Interviewer: The target is the ribosomal silencing factor RsfS from Alphaproteobacteria: MSDRILALTLTSLDQDKAEDVVSINLRGKSSMADHMVVCSGRSTRQVAAISEKLVERLKAELGVACKVEGKGQGDWVLIDTGDVVVHVFRPEVREFYQLEKMWMTPAAQA

The starting design is a 76-residue minibinder: SLPVNPKTAVAPSRRYLRRVKSRPIKNAKDKALMREMVNQWIGKYRALARRTKSPKDRKALEEAIKLGQELLKELQ

Predicted structure:
């Protein structure tokens, strides 16, 4: 199931033109999830649209209900499917947190 | 203005806290990396709280700091 969720997630992000998509396999690195996906939307409106479409597609295609945080502001939306955690950021917010760098090889060797 | 929206600053800490409680990190190296990330977030929240003039924004950042501190306790 996590591989199907990841594949649909990446397809959905591509269809809605999410930018700088990074997928990190967390198996063997963290027990928090199987995969973490990080991407950017160019505006608060695009961040919201990318997030809404992803949630809709996961429900429609795979019957997966997501827990969503931060959707009202459009700066950073967290979409939790269980095994796959998706972060949709405005670029300046993504740089602020640098979330993906903690696990990226070899950048994760801080 | 602030580089992040204070009202959304709690989301990553809240989600990770719930996940750590339900799926504890057993690997000491992974635990240390997560602690480092959370400490960096807390530092950034404190810096933003010093810059903001809005009481609502300051309170939201203080809530994010509290959640980060709880997450650190779970990562000990």
């Amino acid at each position: 199931m996590s591989d199907r969720i990841l594949a649909l997630t990446l397809t959905s992000l591509d269809q809605d033109k999410a930018e700088d998509v990074v997928s990190i396999n967390l198996r063997g690195k963290s027990s928090m999830a199987d995969h973490m996906v990080v991407c950017s939307g160019r505006s608060t409106r695009q961040v919201a649209a990318i997030s809404e479409k992803l949630v809709e597609r996961l429900k429609a295609e795979l019957g997966v209900a997501c827990k969503v945080e931060g959707k009202g502001q459009g700066d950073w939306v967290l979409i939790d499917t269980g095994d796959v955690v998706v972060h949709v950021f405005r670029p300046e917010v993504r740089e602020f947190y640098q979330l993906e760098k903690m696990w990226m090889t070899p950048a994760a060797q801080a | 203005s602030l580089p992040v929206n204070p009202k959304t600053a709690v989301a990553p800490s809240r989600r990770y806290l719930r996940r750590v409680k339900s799926r504890p990190i057993k690997n000491a190296k992974d635990k240390a990396l997560m602690r480092e990330m959370v400490n960096q977030w807390i530092g950034k929240y404190r810096a933003l709280a010093r810059r903001t003039k809005s009481p609502k924004d300051r309170k939201a950042l203080e809530e994010a700091i509290k959640l980060g501190q709880e997450l650190l306790k779970e990562l000990q």

How does it sit?

Designer: Its first helix lies across the target's W76, L78 and D80, the following loop meets S31 and M32, and its second helix covers the target's F96, Y97, L99 and M102. All structures and binding outcomes here are computer predictions, not measurements. Each edit is made to the parent sequence, the best design so far, which changes only when a design ranks better.

Interviewer: The binder's M37 rests against the target's L99, M102 and W103. What does M37F do?

Designer: Predicted binding is unchanged. The ring touches K101 and M102 instead, apparently an even trade.

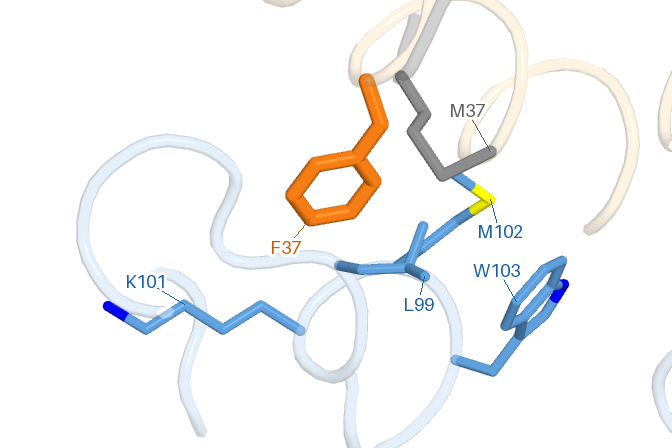
M37F near L99, K101, M102 and W103, with the old side chain gray, the new one orange and target residues blue. In every panel, a dashed line is a polar contact in that particular model; the text goes by what most predictions agree on, which may be fewer bonds.

Interviewer: And R18K, in the first helix, where arginine has no lasting target contact?

Designer: It ranks about the same. Lysine finds no partner either.

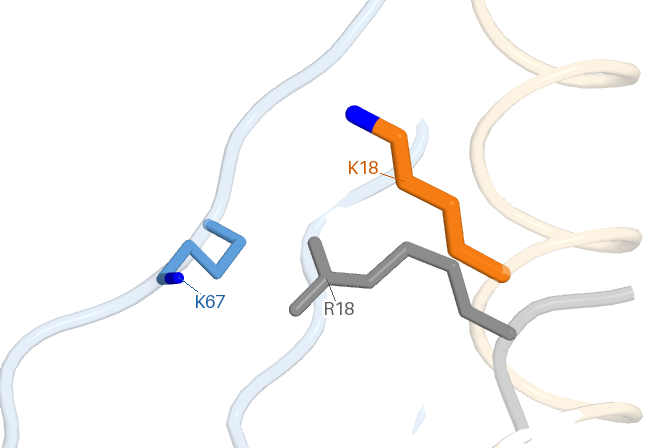
R18K with the target's K67.

Interviewer: What about M37Y, replacing that methionine beside L99, M102 and W103?

Designer: There is no predicted gain or loss. Tyrosine keeps only M102, suggesting the other contacts are dispensable.

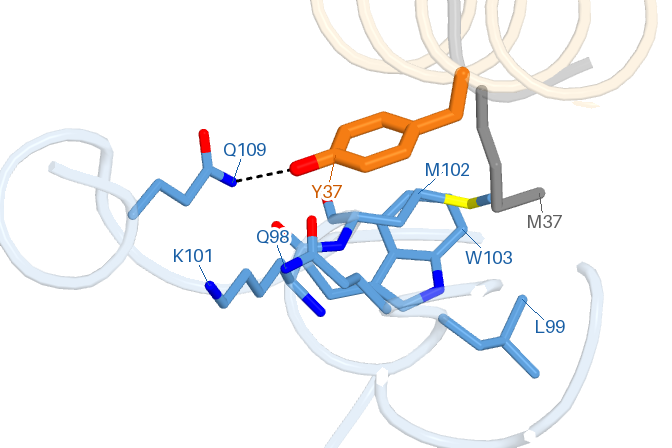
M37Y with the target's L99, M102 and W103.

Interviewer: The binder's K7 grazes the target's Q73. How does K7A fare?

Designer: It ranks level with the parent sequence. Alanine makes no stable contact, but there was probably little to lose.

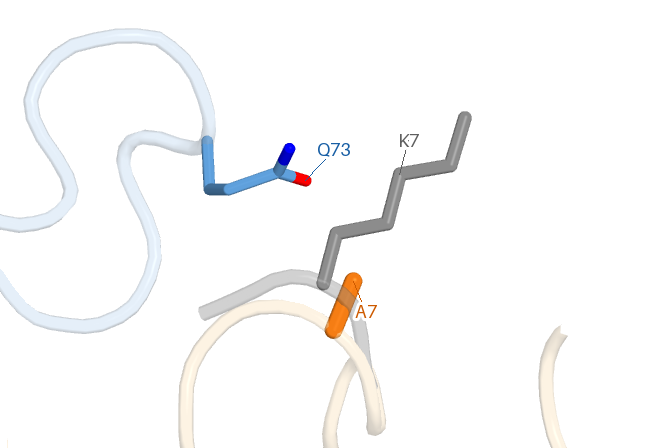
K7A with the target's Q73.

Interviewer: And R14K, at a first-helix position without a steady partner?

Designer: Predicted binding holds. Lysine keeps the charge and likewise stays off the target.

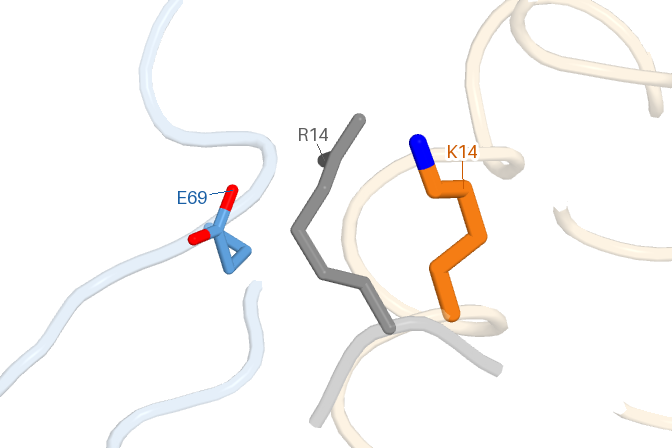
R14K with the target's E69.

Interviewer: The binder's R19 forms a salt bridge with the target's D80, hydrogen-bonds to the M32 and G82 backbones, and touches M32 and V85. What about R19D?

Designer: The design ranks about the same. Aspartate gives up those interactions and puts a negative charge near D80, so the contacts don't explain this result.

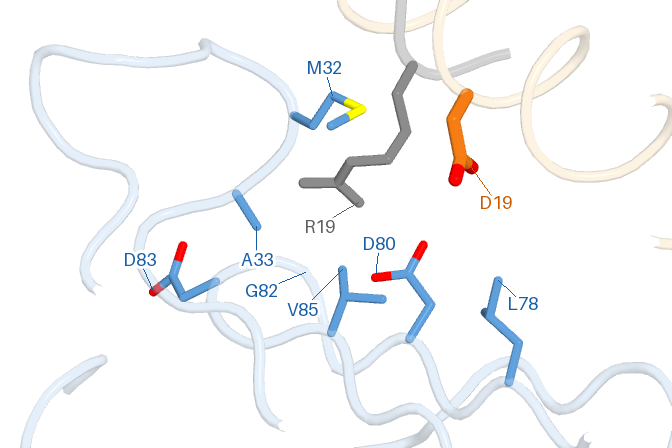
R19D with the target's M32, D80, G82 and V85.

Interviewer: In the first helix, P12 leans on the target's W76. What follows from P12L?

Designer: A large predicted gain, making this the parent sequence. Leucine keeps W76 and reaches Y97, while the binder's N5 gains a backbone hydrogen bond to D75. Leucine probably fills this aromatic patch better, and removing proline may also steady the helix.

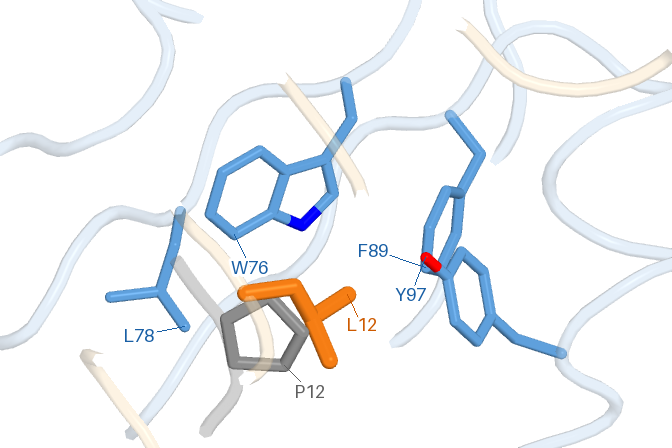
P12L with the target's W76, L78, F89 and Y97.

Interviewer: K44, in the second helix, lies against the target's F96 and hydrogen-bonds to its backbone. And K44Y?

Designer: It is predicted to bind far worse. Tyrosine touches F96 without the hydrogen bond, and the binder's Y45 and L48 lose Y97 and F96, respectively. The bulky ring may unseat this stretch of helix.

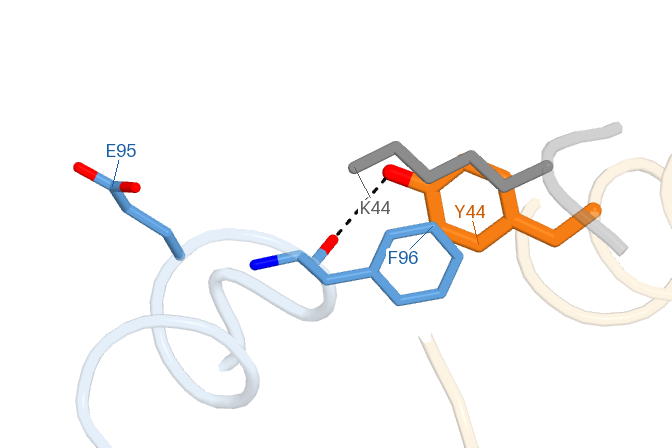
K44Y with the target's E95 and F96.

Interviewer: The binder's L12 now spans W76 and Y97. What does L12W do?

Designer: Predicted binding is unchanged, so leucine stays. Tryptophan adds the target's H87, F89 and L99, but contacts elsewhere disappear, including the binder's M34 with W103, perhaps offsetting the extra packing.

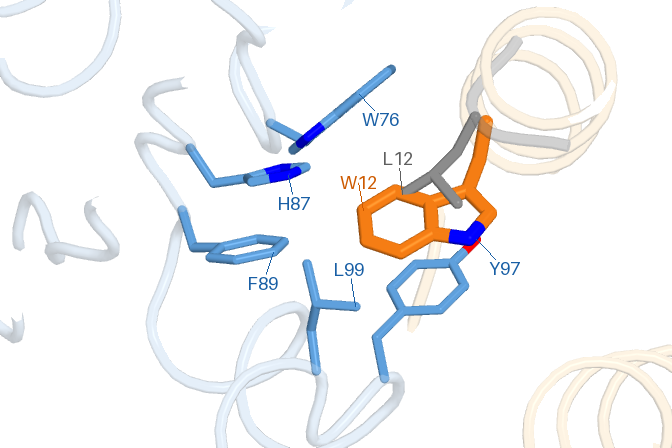
L12W with the target's W76, H87, F89, Y97 and L99.

Interviewer: In the second helix, L33 meets the target's M102. How about L33A?

Designer: The ranking hardly moves. Alanine only brushes M102, so that contact seems to contribute little.

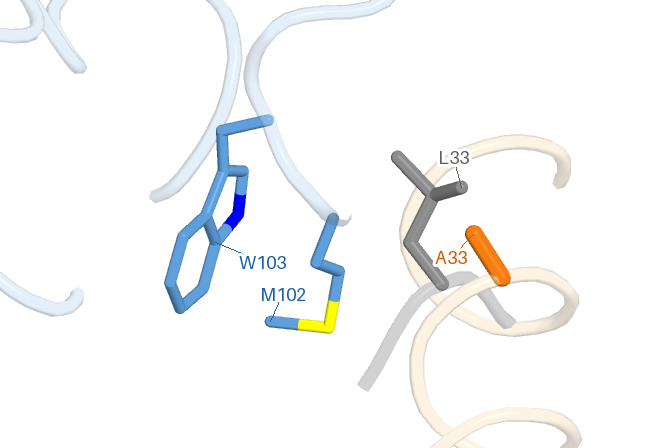
L33A with the target's M102 and W103.

Interviewer: And L33F, at the same contact with M102?

Designer: That design ranks worse. Phenylalanine merely skims M102 and W103. Since alanine is tolerated, the likely trouble is accommodating a rigid ring.

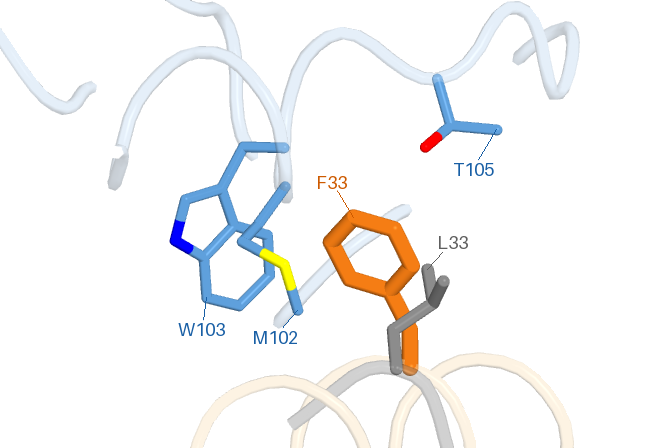
L33F with the target's M102, W103 and T105.

Interviewer: The binder's loop residue I25 now lightly touches the target's S31 and M32. What happens with I25W?

Designer: It is predicted to bind about as well. Tryptophan sits more fully against both, but the binder's R23 loses its salt bridge to D83 and hydrogen bond to M32, possibly cancelling any benefit.

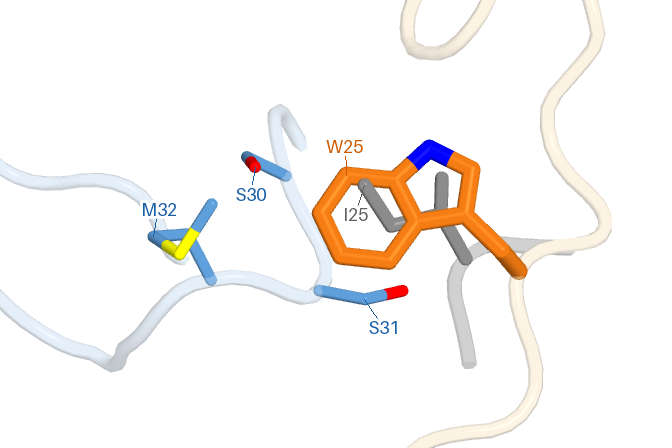
I25W with the target's S30, S31 and M32.

Interviewer: Y16, in the first helix, contacts the target's M32 and H87, hydrogen-bonding to the latter. What about Y16F?

Designer: Predicted binding is improved, and the edit joins the parent sequence. Phenylalanine nestles against H87 and L99, and the binder's W41 gains a hydrogen bond to the Y97 backbone. This largely nonpolar site may suit a ring with no hydroxyl to bury.

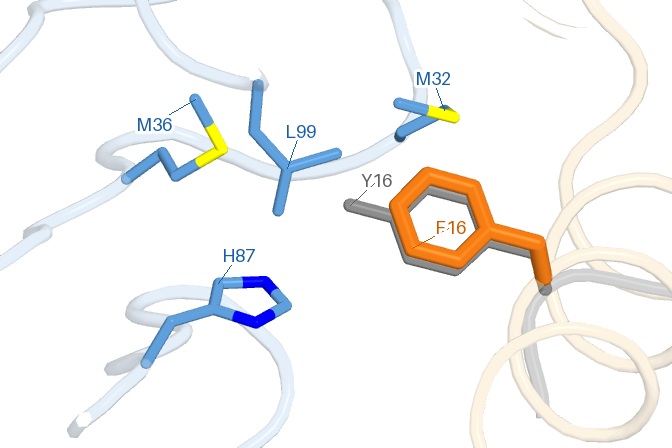
Y16F with the target's M32, H87 and L99.

Interviewer: The binder's A11 now sits against the target's W76. How does A11R rank?

Designer: Far worse. Arginine makes only glancing contact with E69, G70, Q73 and W76, and the binder's K7 and L12 lose Q73 and F89, respectively. There may be too little room for a long, charged side chain.

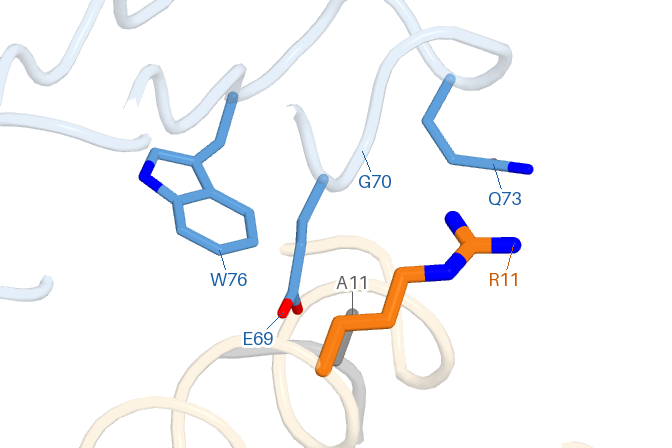
A11R with the target's E69, G70, Q73 and W76.

Interviewer: N5, in the binder's opening loop, hydrogen-bonds to the target's Q73 and, through its backbone, to D75. And N5I?

Designer: Predicted binding is sharply reduced. Both bonds vanish, and isoleucine scarcely reaches D75. The binder's K7, A11 and L12 also lose contacts, suggesting that asparagine helps position the first helix.

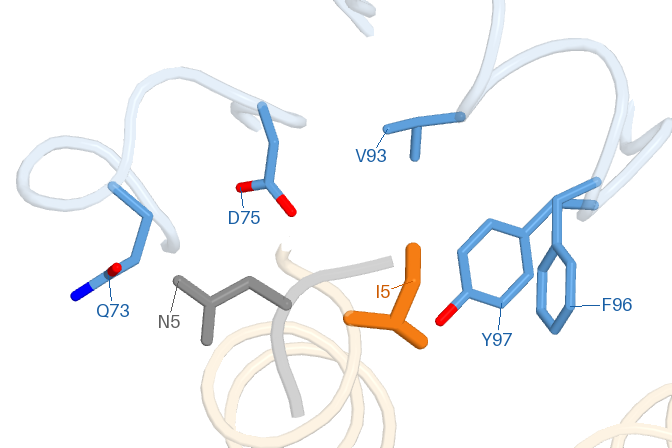
N5I with the target's Q73 and D75.

Interviewer: The binder's M37 currently touches L99 and M102. What does M37R bring?

Designer: No predicted change, so methionine remains. Arginine hydrogen-bonds to the target's Y97 and Q98 backbones and lies along Q98 and M102. This position seems to accept varied chemistry.

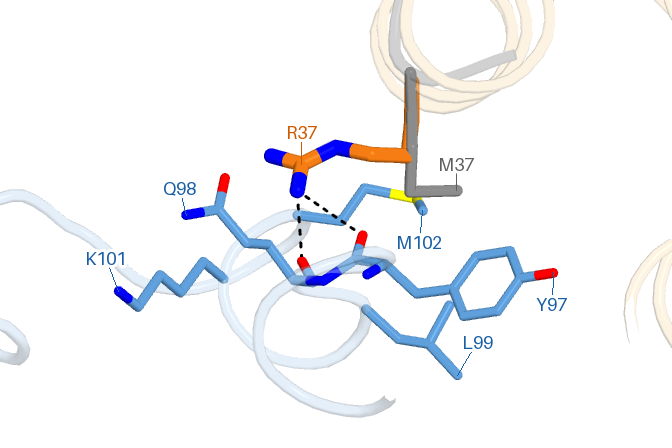
M37R with the target's Y97, Q98, L99 and M102.

Interviewer: W41, in the second helix, covers the target's Y97 and L99 and bonds to the Y97 backbone. What about W41L?

Designer: It brings a large predicted loss. Leucine still touches Y97 but loses L99 and the hydrogen bond, and the binder's L12 shifts off F89 and Y97. Tryptophan's breadth and ring NH probably both help seat the binder.

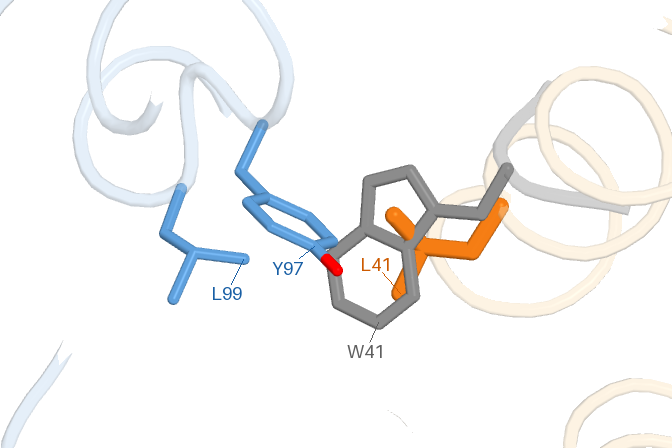
W41L with the target's Y97 and L99.

Interviewer: R15, in the first helix, contacts the target's E69 and L78 and forms a salt bridge with D80. How does R15W fare?

Designer: It ranks better and becomes the parent sequence. Tryptophan lies over L78, D80 and V85 and hydrogen-bonds to D80. It likely covers more nonpolar surface while still giving that acid a partner.

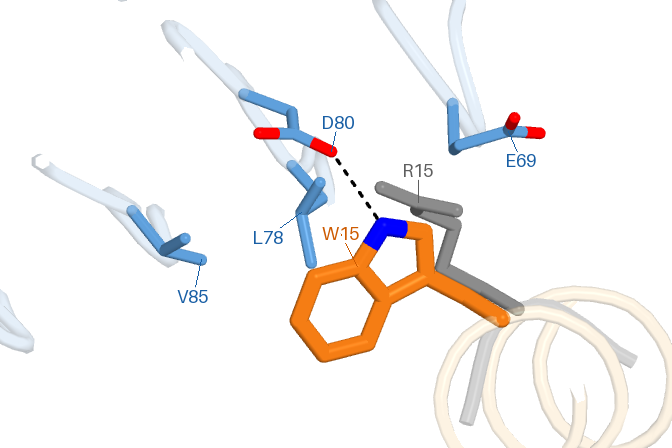
R15W with the target's E69, L78, D80 and V85.

Interviewer: Which design is best overall?

Designer: The one carrying P12L, R15W and Y16F, which ranks far better than the start and has a confidently predicted interface: SLPVNPKTAVALSRWFLRRVKSRPIKNAKDKALMREMVNQWIGKYRALARRTKSPKDRKALEEAIKLGQELLKELQ

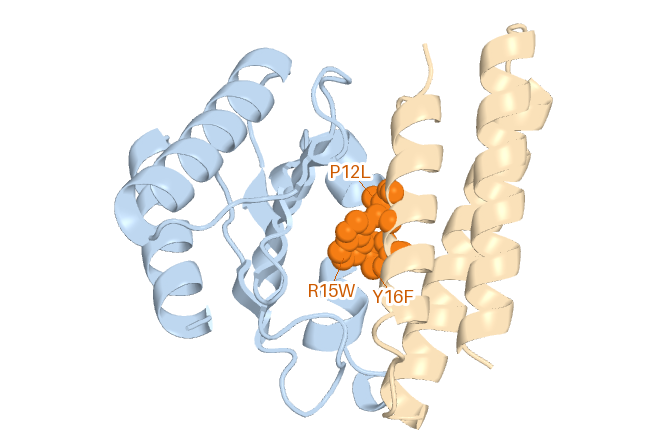
The final complex, with the target pale blue, the binder pale orange and the side chains changed by P12L, R15W and Y16F as orange spheres.

Interviewer: What does this target want from a binder?

Designer: The predictions favor a hydrophobic face on the first helix. That means leucine at 12 against the target's W76, F89 and Y97, with tryptophan no better; tryptophan at 15 over L78, D80 and V85; and phenylalanine at 16 beside M32, H87 and L99. They also favor keeping the binder's hydrogen-bonding anchors: N5 near the target's Q73 and D75, W41 at Y97, and K44 at F96.

Binder positions 7, 14, 18, 19, 25 and 37 tolerate the edits tried, even where the contacts look extensive. The predictions argue against a long, charged residue in place of the small A11, a nonpolar replacement for N5, shrinking W41, and aromatic rings at 33 or 44.